The surface this nanobody covers is a patch of helices, strands and loops on an ADP-ribosyltransferase exoenzyme from Pseudomonadota, where hydrophobic side chains lie among charged ones.

Target sequence: MNHHQAFKAHLDTLPHGVDILRVCKSYKTAEDDYAFELNGRLKAGLPLERFFSDLPHLKKLIGATPTDTITLFRMTSEAEFSVPLLQALEGTFTYQAFMSTTSDINELGKFIPLSGAPLILEIECPPGMAFAPIDFISGIKEGEYLLGCGTKFRMTSDPQALSVEQAKEYASGRSDLRLIKLKVVENPPYIEPDSLLQISV

Starting binder sequence: EVQLVESGGGVVQPGGSLRLSCAASGFKFSDYTLSWVRQAPGKGPEWVSRISPSGGTTYYADSVKGRFTISRDNSKNTLYLQMNSLRPEDTALYYCARLSSIFDGFASSSQGTLVTVSS

The two are predicted to dock like this:
């Protein structure tokens, strides 16, 4: 049983585990624009509306931590990540939304970024920092780890250009990509560190 | 292994019609939002249309609204795009893709199917 399936088994033992699994599925499959709308409201500080009763369950989903530092990746764009980039000039920033990531940078080559200035985030997640391995939803193995809303990051590099070979391998030959290194430095306040399931990745 | 295989492309006159199909395997098709994306020569990818997991909700780019119809058959794991009133600017390589939370975008593992609209 891989650690994504072991994490599912752990969730099944929790109070309200059925609701946690339900909201995990809604988020991962983006039913009715679920993840997009939720994260948009969180980033803008808007009322949660239909997400009000779901958000506590999504927060409880963020219930694991790695035993050793794991490197996680996300493809986004400079336009979509512009506010965090401005905040990061001051050292650290808090990302108000949930953040889906993959442990396998080669999975990024399968995605079609629709924004004109693509940006790869390379994120270190050290022991004690919370995530959720959620590949157990819908049987697709993308190496997906969910970071909780309100996670604090530090930018640990200036933007870096990818080599042509890296762009071919990771980004379908796009040579205009940049990469930014981040580190998770603080859990959201709703995370209780002693409650996190230790996962050997 | 996730697979998306497009078919139905070809050469057609302006004003003509084509129907694209996308056969899917390796994932729970009925759980995912699906999309058509196209890439015209010398341009970046452009989102065309999106359909909810149940098929009950559809969305279209302004450039195709009223001319294209997205649909799905969850019993056959197949996504469709009916394209009517085709224009030369619809010439592109068309991909089917699924929504992925890992990106601000869509995931595809396919070569696409070429649509050429010319007289």
């Amino acid at each position: 049983m891989n650690h994504h399936q072991a994490f599912k088994a752990h969730l099944d033992t929790l109070p309200h585990g059925v609701d946690i699994l339900r909201v995990c599925k809604s988020y991962k499959t983006a039913e009715d624009d679920y993840a997009f709308e939720l994260n948009g409201r969180l980033k803008a500080g808007l009322p949660l509306e239909r997400f009000f009763s779901d958000l506590p369950h999504l927060k409880k989903l963020i219930g694991a931590t790695p035993t050793d530092t794991i490197t996680l990746f996300r493809m986004t764009s400079e336009a979509e990540f512009s506010v965090p980039l401005l905040q990061a000039l001051e050292g650290t920033f808090t990302y108000q939304a949930f953040m889906s990531t993959t442990s396998d940078i080669n999975e990024l080559g399968k995605f079609i970024p629709l924004s004109g200035a693509p940006l790869i985030l390379e994120i270190e997640c050290p022991p004690g920092m919370a995530f959720a391995p959620i590949d157990f939803i819908s049987g697709i193995k993308e190496g997906e780890y969910l970071l909780g809303c309100g996670t604090k990051f530090r930018m640990t590099s200036d933007p870096q250009a990818l080599s042509v070979e890296q762009a071919k391998e990771y980004a379908s030959g796009r040579s205009d990509l940049r990469l930014i290194k981040l580190k998770v430095v603080e859990n959201p306040p709703y995370i209780e560190p002693d409650s996190l399931l230790q996962i050997s990745v | 292994e996730v697979q998306l295989v497009e078919s139905g492309g070809g050469v057609v006159q302006p004003g003509g019609s084509l129907r694209l199909s996308c056969a899917a395997s390796g994932f729970k098709f009925s759980d995912y939002t699906l999309s058509w994306v196209r890439q015209a020569p010398g341009k970046g990818p452009e989102w065309v249309s999106r359909i909810s997991p149940s098929g009950g909700t559809t969305y279209y780019a302004d450039s195709v609204k009223g001319r294209f119809t997205i649909s799905r058959d969850n019993s056959k794991n197949t996504l469709y795009l009916q394209m009517n009133s085709l224009r030369p600017e619809d010439t592109a390589l068309y991909y089917c893709a699924r929504l992925s939370s890992i990106f601000d975008g869509f995931a595809s593992s396919s070569q696409g199917t070429l649509v050429t609209v010319s007289s």

Residues are numbered sequentially along each chain, without an antibody numbering scheme. All structures and binding effects are computed rather than measured. Each design is made from the best one so far, called the parent, and compared with it.

Q: In CDR3, the binder's third recognition loop, S101 touches target Y27 and hydrogen-bonds to R74 and E144. Binder I102 makes a backbone hydrogen bond with target R74 and rests against T101, T102, F111, E142 and E144. What is the expected affinity change for S101N with I102K?

A: A large decrease, so both edits are dropped. The binder can no longer be placed reliably. Putting a charge into the close surroundings of the isoleucine may be costly, but this design cannot separate the two edits.

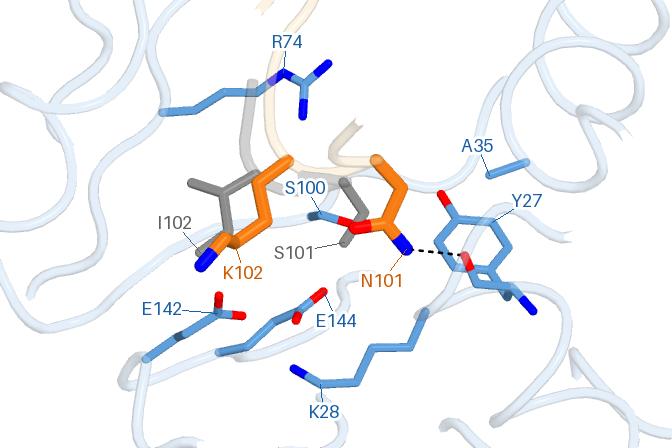
S101N and I102K near target Y27, R74, E142 and E144, with old side chains gray, new ones orange and target residues blue. In every panel, a dashed line is a polar contact in that particular model; only those that persist from model to model count as bonds in the text.

Q: Tell me whether I102Y alone, replacing the isoleucine that lies against target T101, T102 and F111, affects binding.

A: It seems to: predicted binding weakens, and the parent stays. No dependable arrangement emerges. Tyrosine offers plenty of nonpolar surface, so its bulk or its hydroxyl may be the trouble.

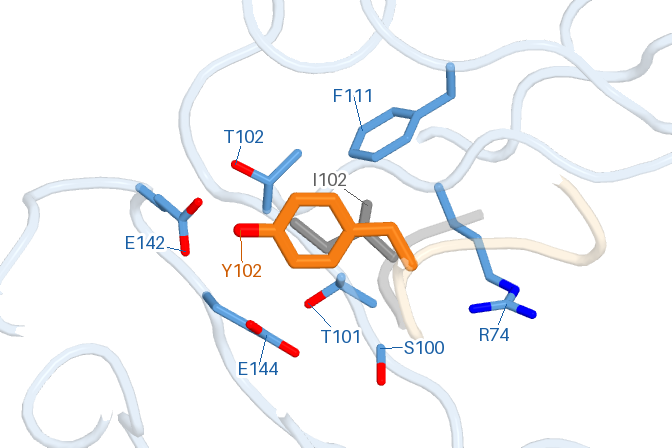
I102Y among target R74, T101, T102 and F111.

Q: Binder R98, at the base of CDR3, lies against target I140 and forms a salt bridge with E142. What happens to binding when the binder carries R98T?

A: Binding is predicted to deteriorate, so arginine stays. The new contacts are uncertain, but a short, neutral threonine cannot supply the salt bridge and may not reach target I140.

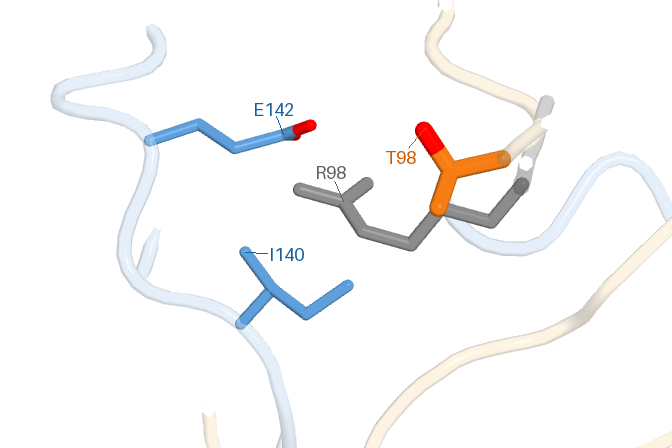
R98T beside target I140 and E142.

Q: Binder A107, near the end of CDR3, sits against target F111. How is affinity expected to change with A107Y?

A: It decreases, and the edit is set aside. The modelled complex is too uncertain to read, though a phenol ring could crowd a spot where a methyl group fits.

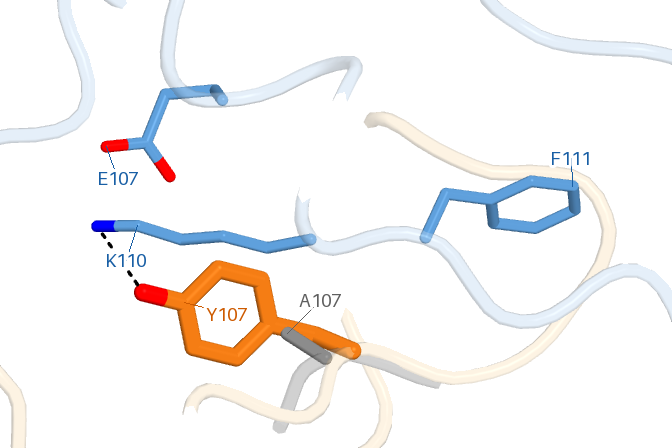
A107Y near target E107, K110 and F111.

Q: Does R98N, another replacement for the arginine that meets target I140 and E142, affect binding?

A: It appears to: predicted binding weakens greatly, and the parent stands. There is no trustworthy placement to inspect. Asparagine and threonine both lack arginine's reach and positive charge, which suggests that polarity alone is insufficient here.

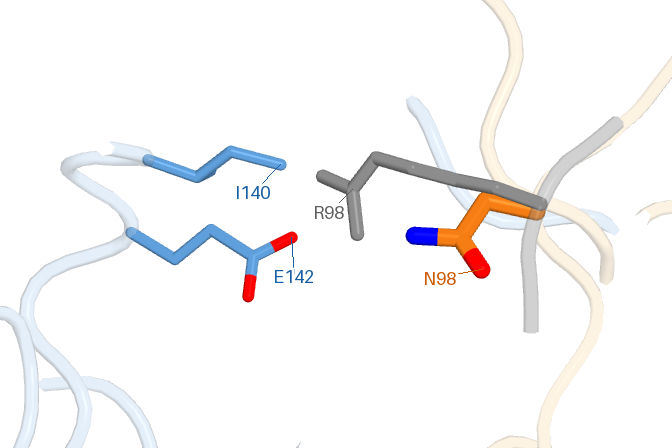
R98N laid onto the parent's pose, beside target I140 and E142.

Q: Binder L34 has no lasting contact with the target. What happens to binding with L34M?

A: Predicted binding stays level, and leucine is retained. Methionine makes no lasting contact either. Elsewhere, binder T33 gains a hydrogen bond to the backbone of target A30, while binder Y95 and F103 meet target I112 and E107, respectively. This position usually faces the nanobody core, where either hydrophobic residue could serve.

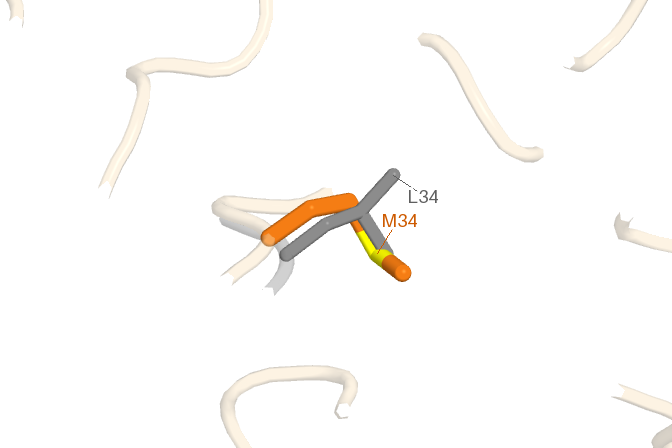
L34M, with no target residue close enough to draw.

Q: Binder T33, in CDR1, only grazes target T29 and A30. Tell me whether T33L affects binding.

A: It seems to: modelled binding weakens, so threonine stays. The variant has no well-defined position on the target. A light contact need not mean spare room, and leucine may be too large for this spot.

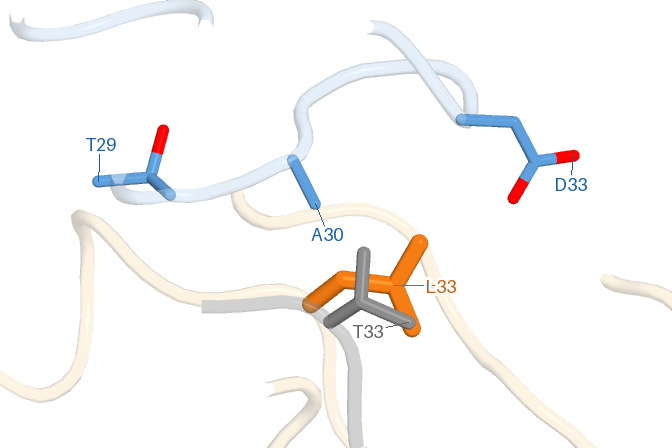
T33L near target T29, A30 and D33.

Q: Binder D104 forms a salt bridge with target R74, hydrogen-bonds to T76 and touches E80, while binder I102 rests against target T101, T102 and F111. What affinity change is expected for I102G with D104G?

A: A decrease, and neither edit is kept. The new interface is unresolved. Two glycines remove side-chain contacts and probably loosen CDR3, although each edit's share is unknown.

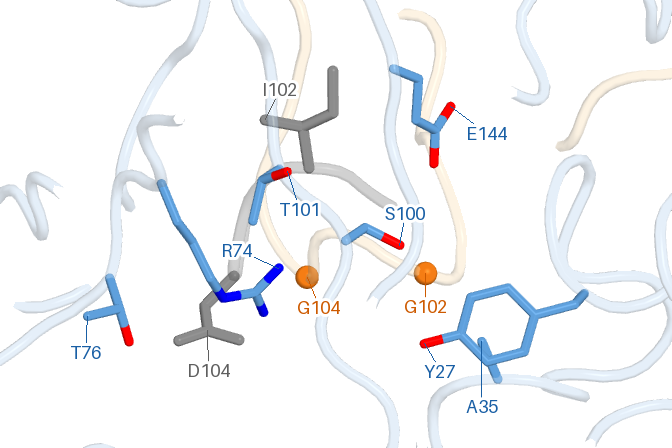
I102G and D104G laid onto the parent's pose, near target R74, T76, T101 and E144.

Q: Binder F27, in CDR1, leans on target I140. Does F27S affect binding?

A: It doesn't appear to in the prediction, and the parent is unchanged. Serine has no persistent contact, binder V2 and R98 stop packing against target I140, and binder I102 loses its backbone bond with target R74. New polar contacts may compensate: binder E1 pairs with target K110, and binder S54 and T57 hydrogen-bond to target E31 and D32, respectively.

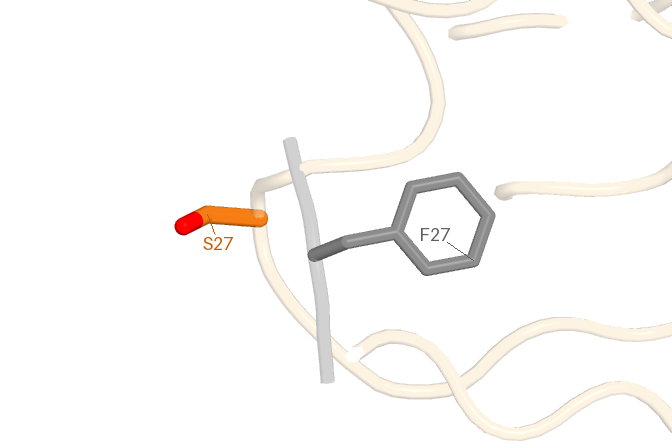
F27S with the old binder laid onto the new pose, and no target residue near enough to draw.

Q: Binder F106 shares a backbone-to-backbone hydrogen bond with target I112 and touches L114. What happens to binding with F106K?

A: Computed binding deteriorates, so phenylalanine remains. No reliable contacts can be assigned. Lysine could in principle keep the backbone bond, which points to its charged side chain as a poor match for this hydrophobic target loop.

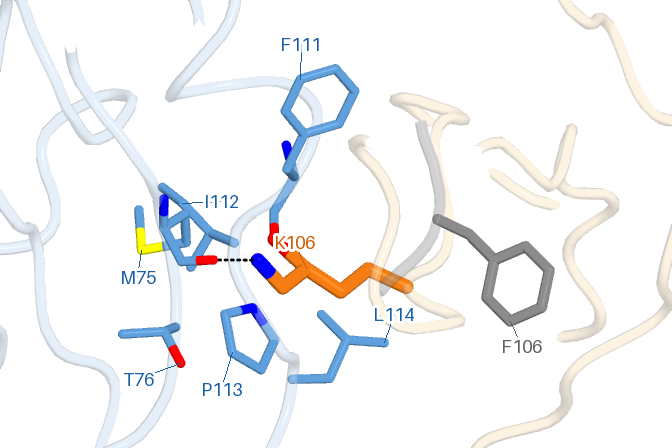
F106K near target F111, I112, P113 and L114.

Q: Binder Y32, in CDR1, nestles against target T29, S138 and I140. What is the expected affinity change for Y32F?

A: An increase, and this design becomes the parent. Phenylalanine keeps the same partners. Nearby, binder K28 gains a backbone hydrogen bond with target S138, and binder D31 settles against target K25 and S138. Losing the hydroxyl may spare the cost of stripping water from it and let CDR1 sit closer.

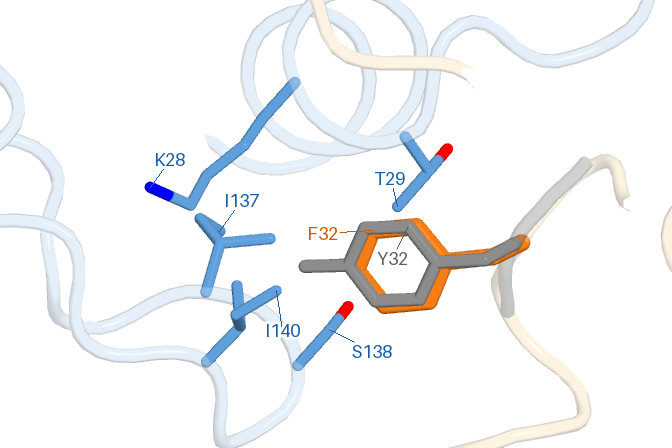
Y32F beside target T29, S138 and I140.

Q: In this parent, binder S100 only brushes target F36 and E142. Tell me whether S100M affects binding.

A: It seems to: predicted binding weakens sharply, and the edit is discarded. The complex has no convincing geometry, and the serine's faint contacts do not explain so large a loss. CDR3 may need a small residue here to hold its shape.

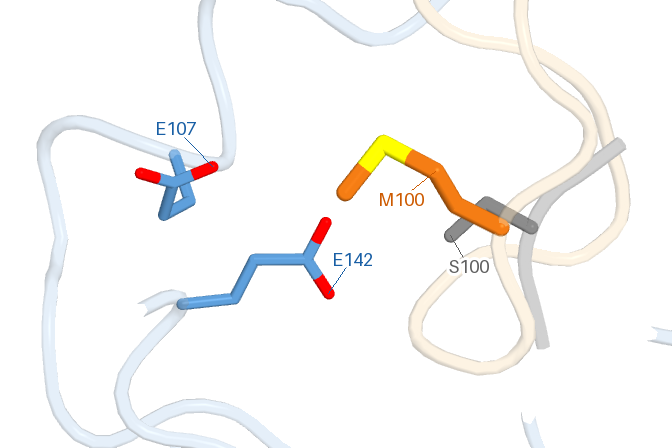
S100M near target E107 and E142.

Q: Binder S101 touches target Y27, hydrogen-bonds to target S100 and E144, and has a backbone bond with target R74. What happens to binding with S101M?

A: Binding is predicted to improve greatly, and S101M joins Y32F in the parent. Methionine keeps the backbone bond and trades the other contacts for packing against target K28, A35 and F36. Binder S100 gains a hydrogen bond to target E142, and binder V37 and W47 meet target I112 and L114. Binder D104 loses its bond to target T76, and binder S108 leaves target I112.

A long, flexible nonpolar chain probably fills space beside the target helices that serine cannot reach. The asparagine tried here earlier is shorter and polar, but it comes paired with I102K and cannot be judged alone.

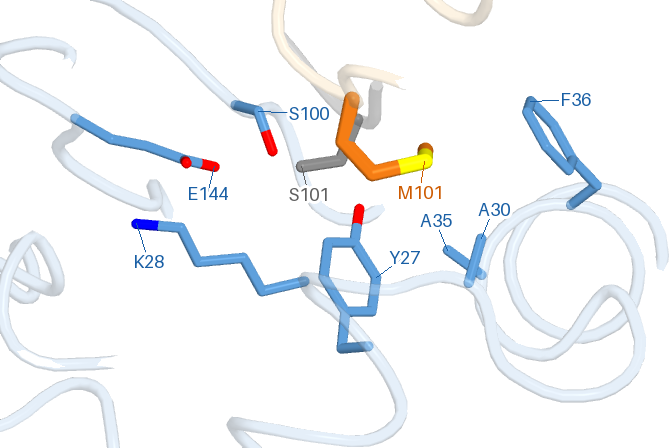
S101M among target Y27, K28, A35 and F36.

Q: Binder K28 touches target S138 and shares a backbone bond with it, but lies near the like charge of target K25. Binder G105 skims target F36. What affinity change is expected for K28H with G105N?

A: An increase, and both edits are carried forward. Histidine keeps the contacts with target S138 and adds G139, while asparagine only grazes target L114. Binder P45 gains target P113 and L114 as binder W47 leaves L114. Binder F103 exchanges target E107 for K110, and binder I102 loses its backbone bond with target R74. A mostly neutral histidine plausibly eases the repulsion, but neither edit is tested alone.

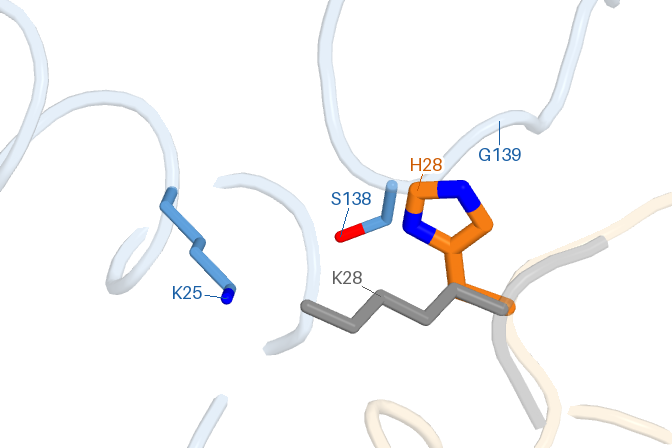
K28H beside target K25, S138 and G139.

Q: Binder F27 still rests on target I140. Does F27Y affect binding?

A: Apparently not: predicted binding is about the same, and the parent is kept. Tyrosine holds target I140 and picks up G139, which binder H28 gives up. Together with F27S, this suggests a tolerant position.

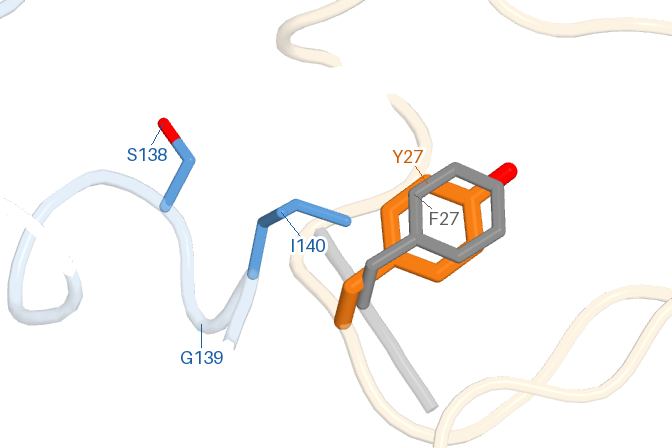
F27Y near target S138, G139 and I140.

Q: Binder D104 now touches target F36 and forms a salt bridge with R74, while lying near the like charge of E80. What happens to binding with D104G alone?

A: Predicted binding deteriorates, so aspartate stays. Glycine scarcely reaches target F36 and R74, although binder M101 gains target Y27 and K28, and binder I102 regains its backbone bond with target R74. The salt bridge and packing probably outweigh any repulsion from target E80, and glycine may also slacken the loop.

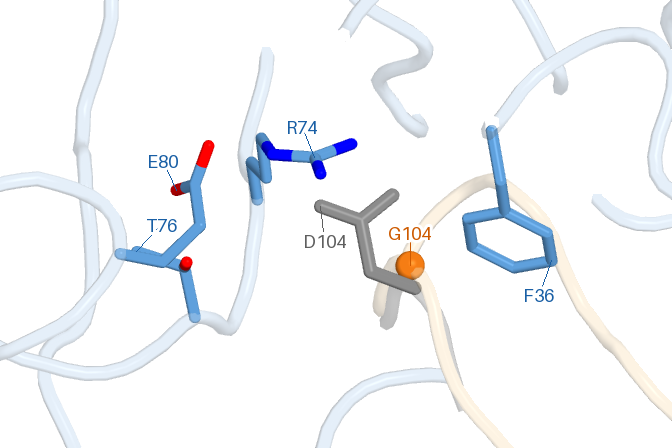
D104G near target F36, R74, T76 and E80.

Q: Which design ranks highest overall?

A: The one carrying K28H, Y32F, S101M and G105N. It is predicted to bind far better than the start, with a confidently modelled interface.

Its sequence: EVQLVESGGGVVQPGGSLRLSCAASGFHFSDFTLSWVRQAPGKGPEWVSRISPSGGTTYYADSVKGRFTISRDNSKNTLYLQMNSLRPEDTALYYCARLSMIFDNFASSSQGTLVTVSS

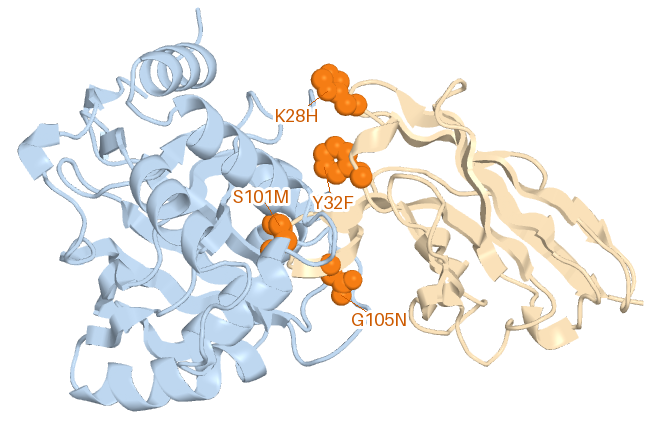
The whole final complex, with the target pale blue, the binder pale orange and side chains that differ from the start as orange spheres.

Q: What does this target want from a binder?

A: The predictions favor an interface carried by CDR3. On the binder, they favor a long, positive R98 against target I140 and E142, a flexible hydrophobic M101 against target A35 and F36, a branched nonpolar I102 against the target strands, and an acidic D104 paired with target R74. Binder F103 covers target M75, L108 and F111, though no design varies it.

In CDR1, they favor phenylalanine over tyrosine at binder position 32, and histidine over lysine at 28, at least alongside N105. Binder positions 27 and 34 tolerate the replacements tried. The predictions argue against bulkier residues at binder positions 33, 100, 102 and 107, short neutral ones at 98, glycine at 104, and lysine in place of the aromatic ring at 106.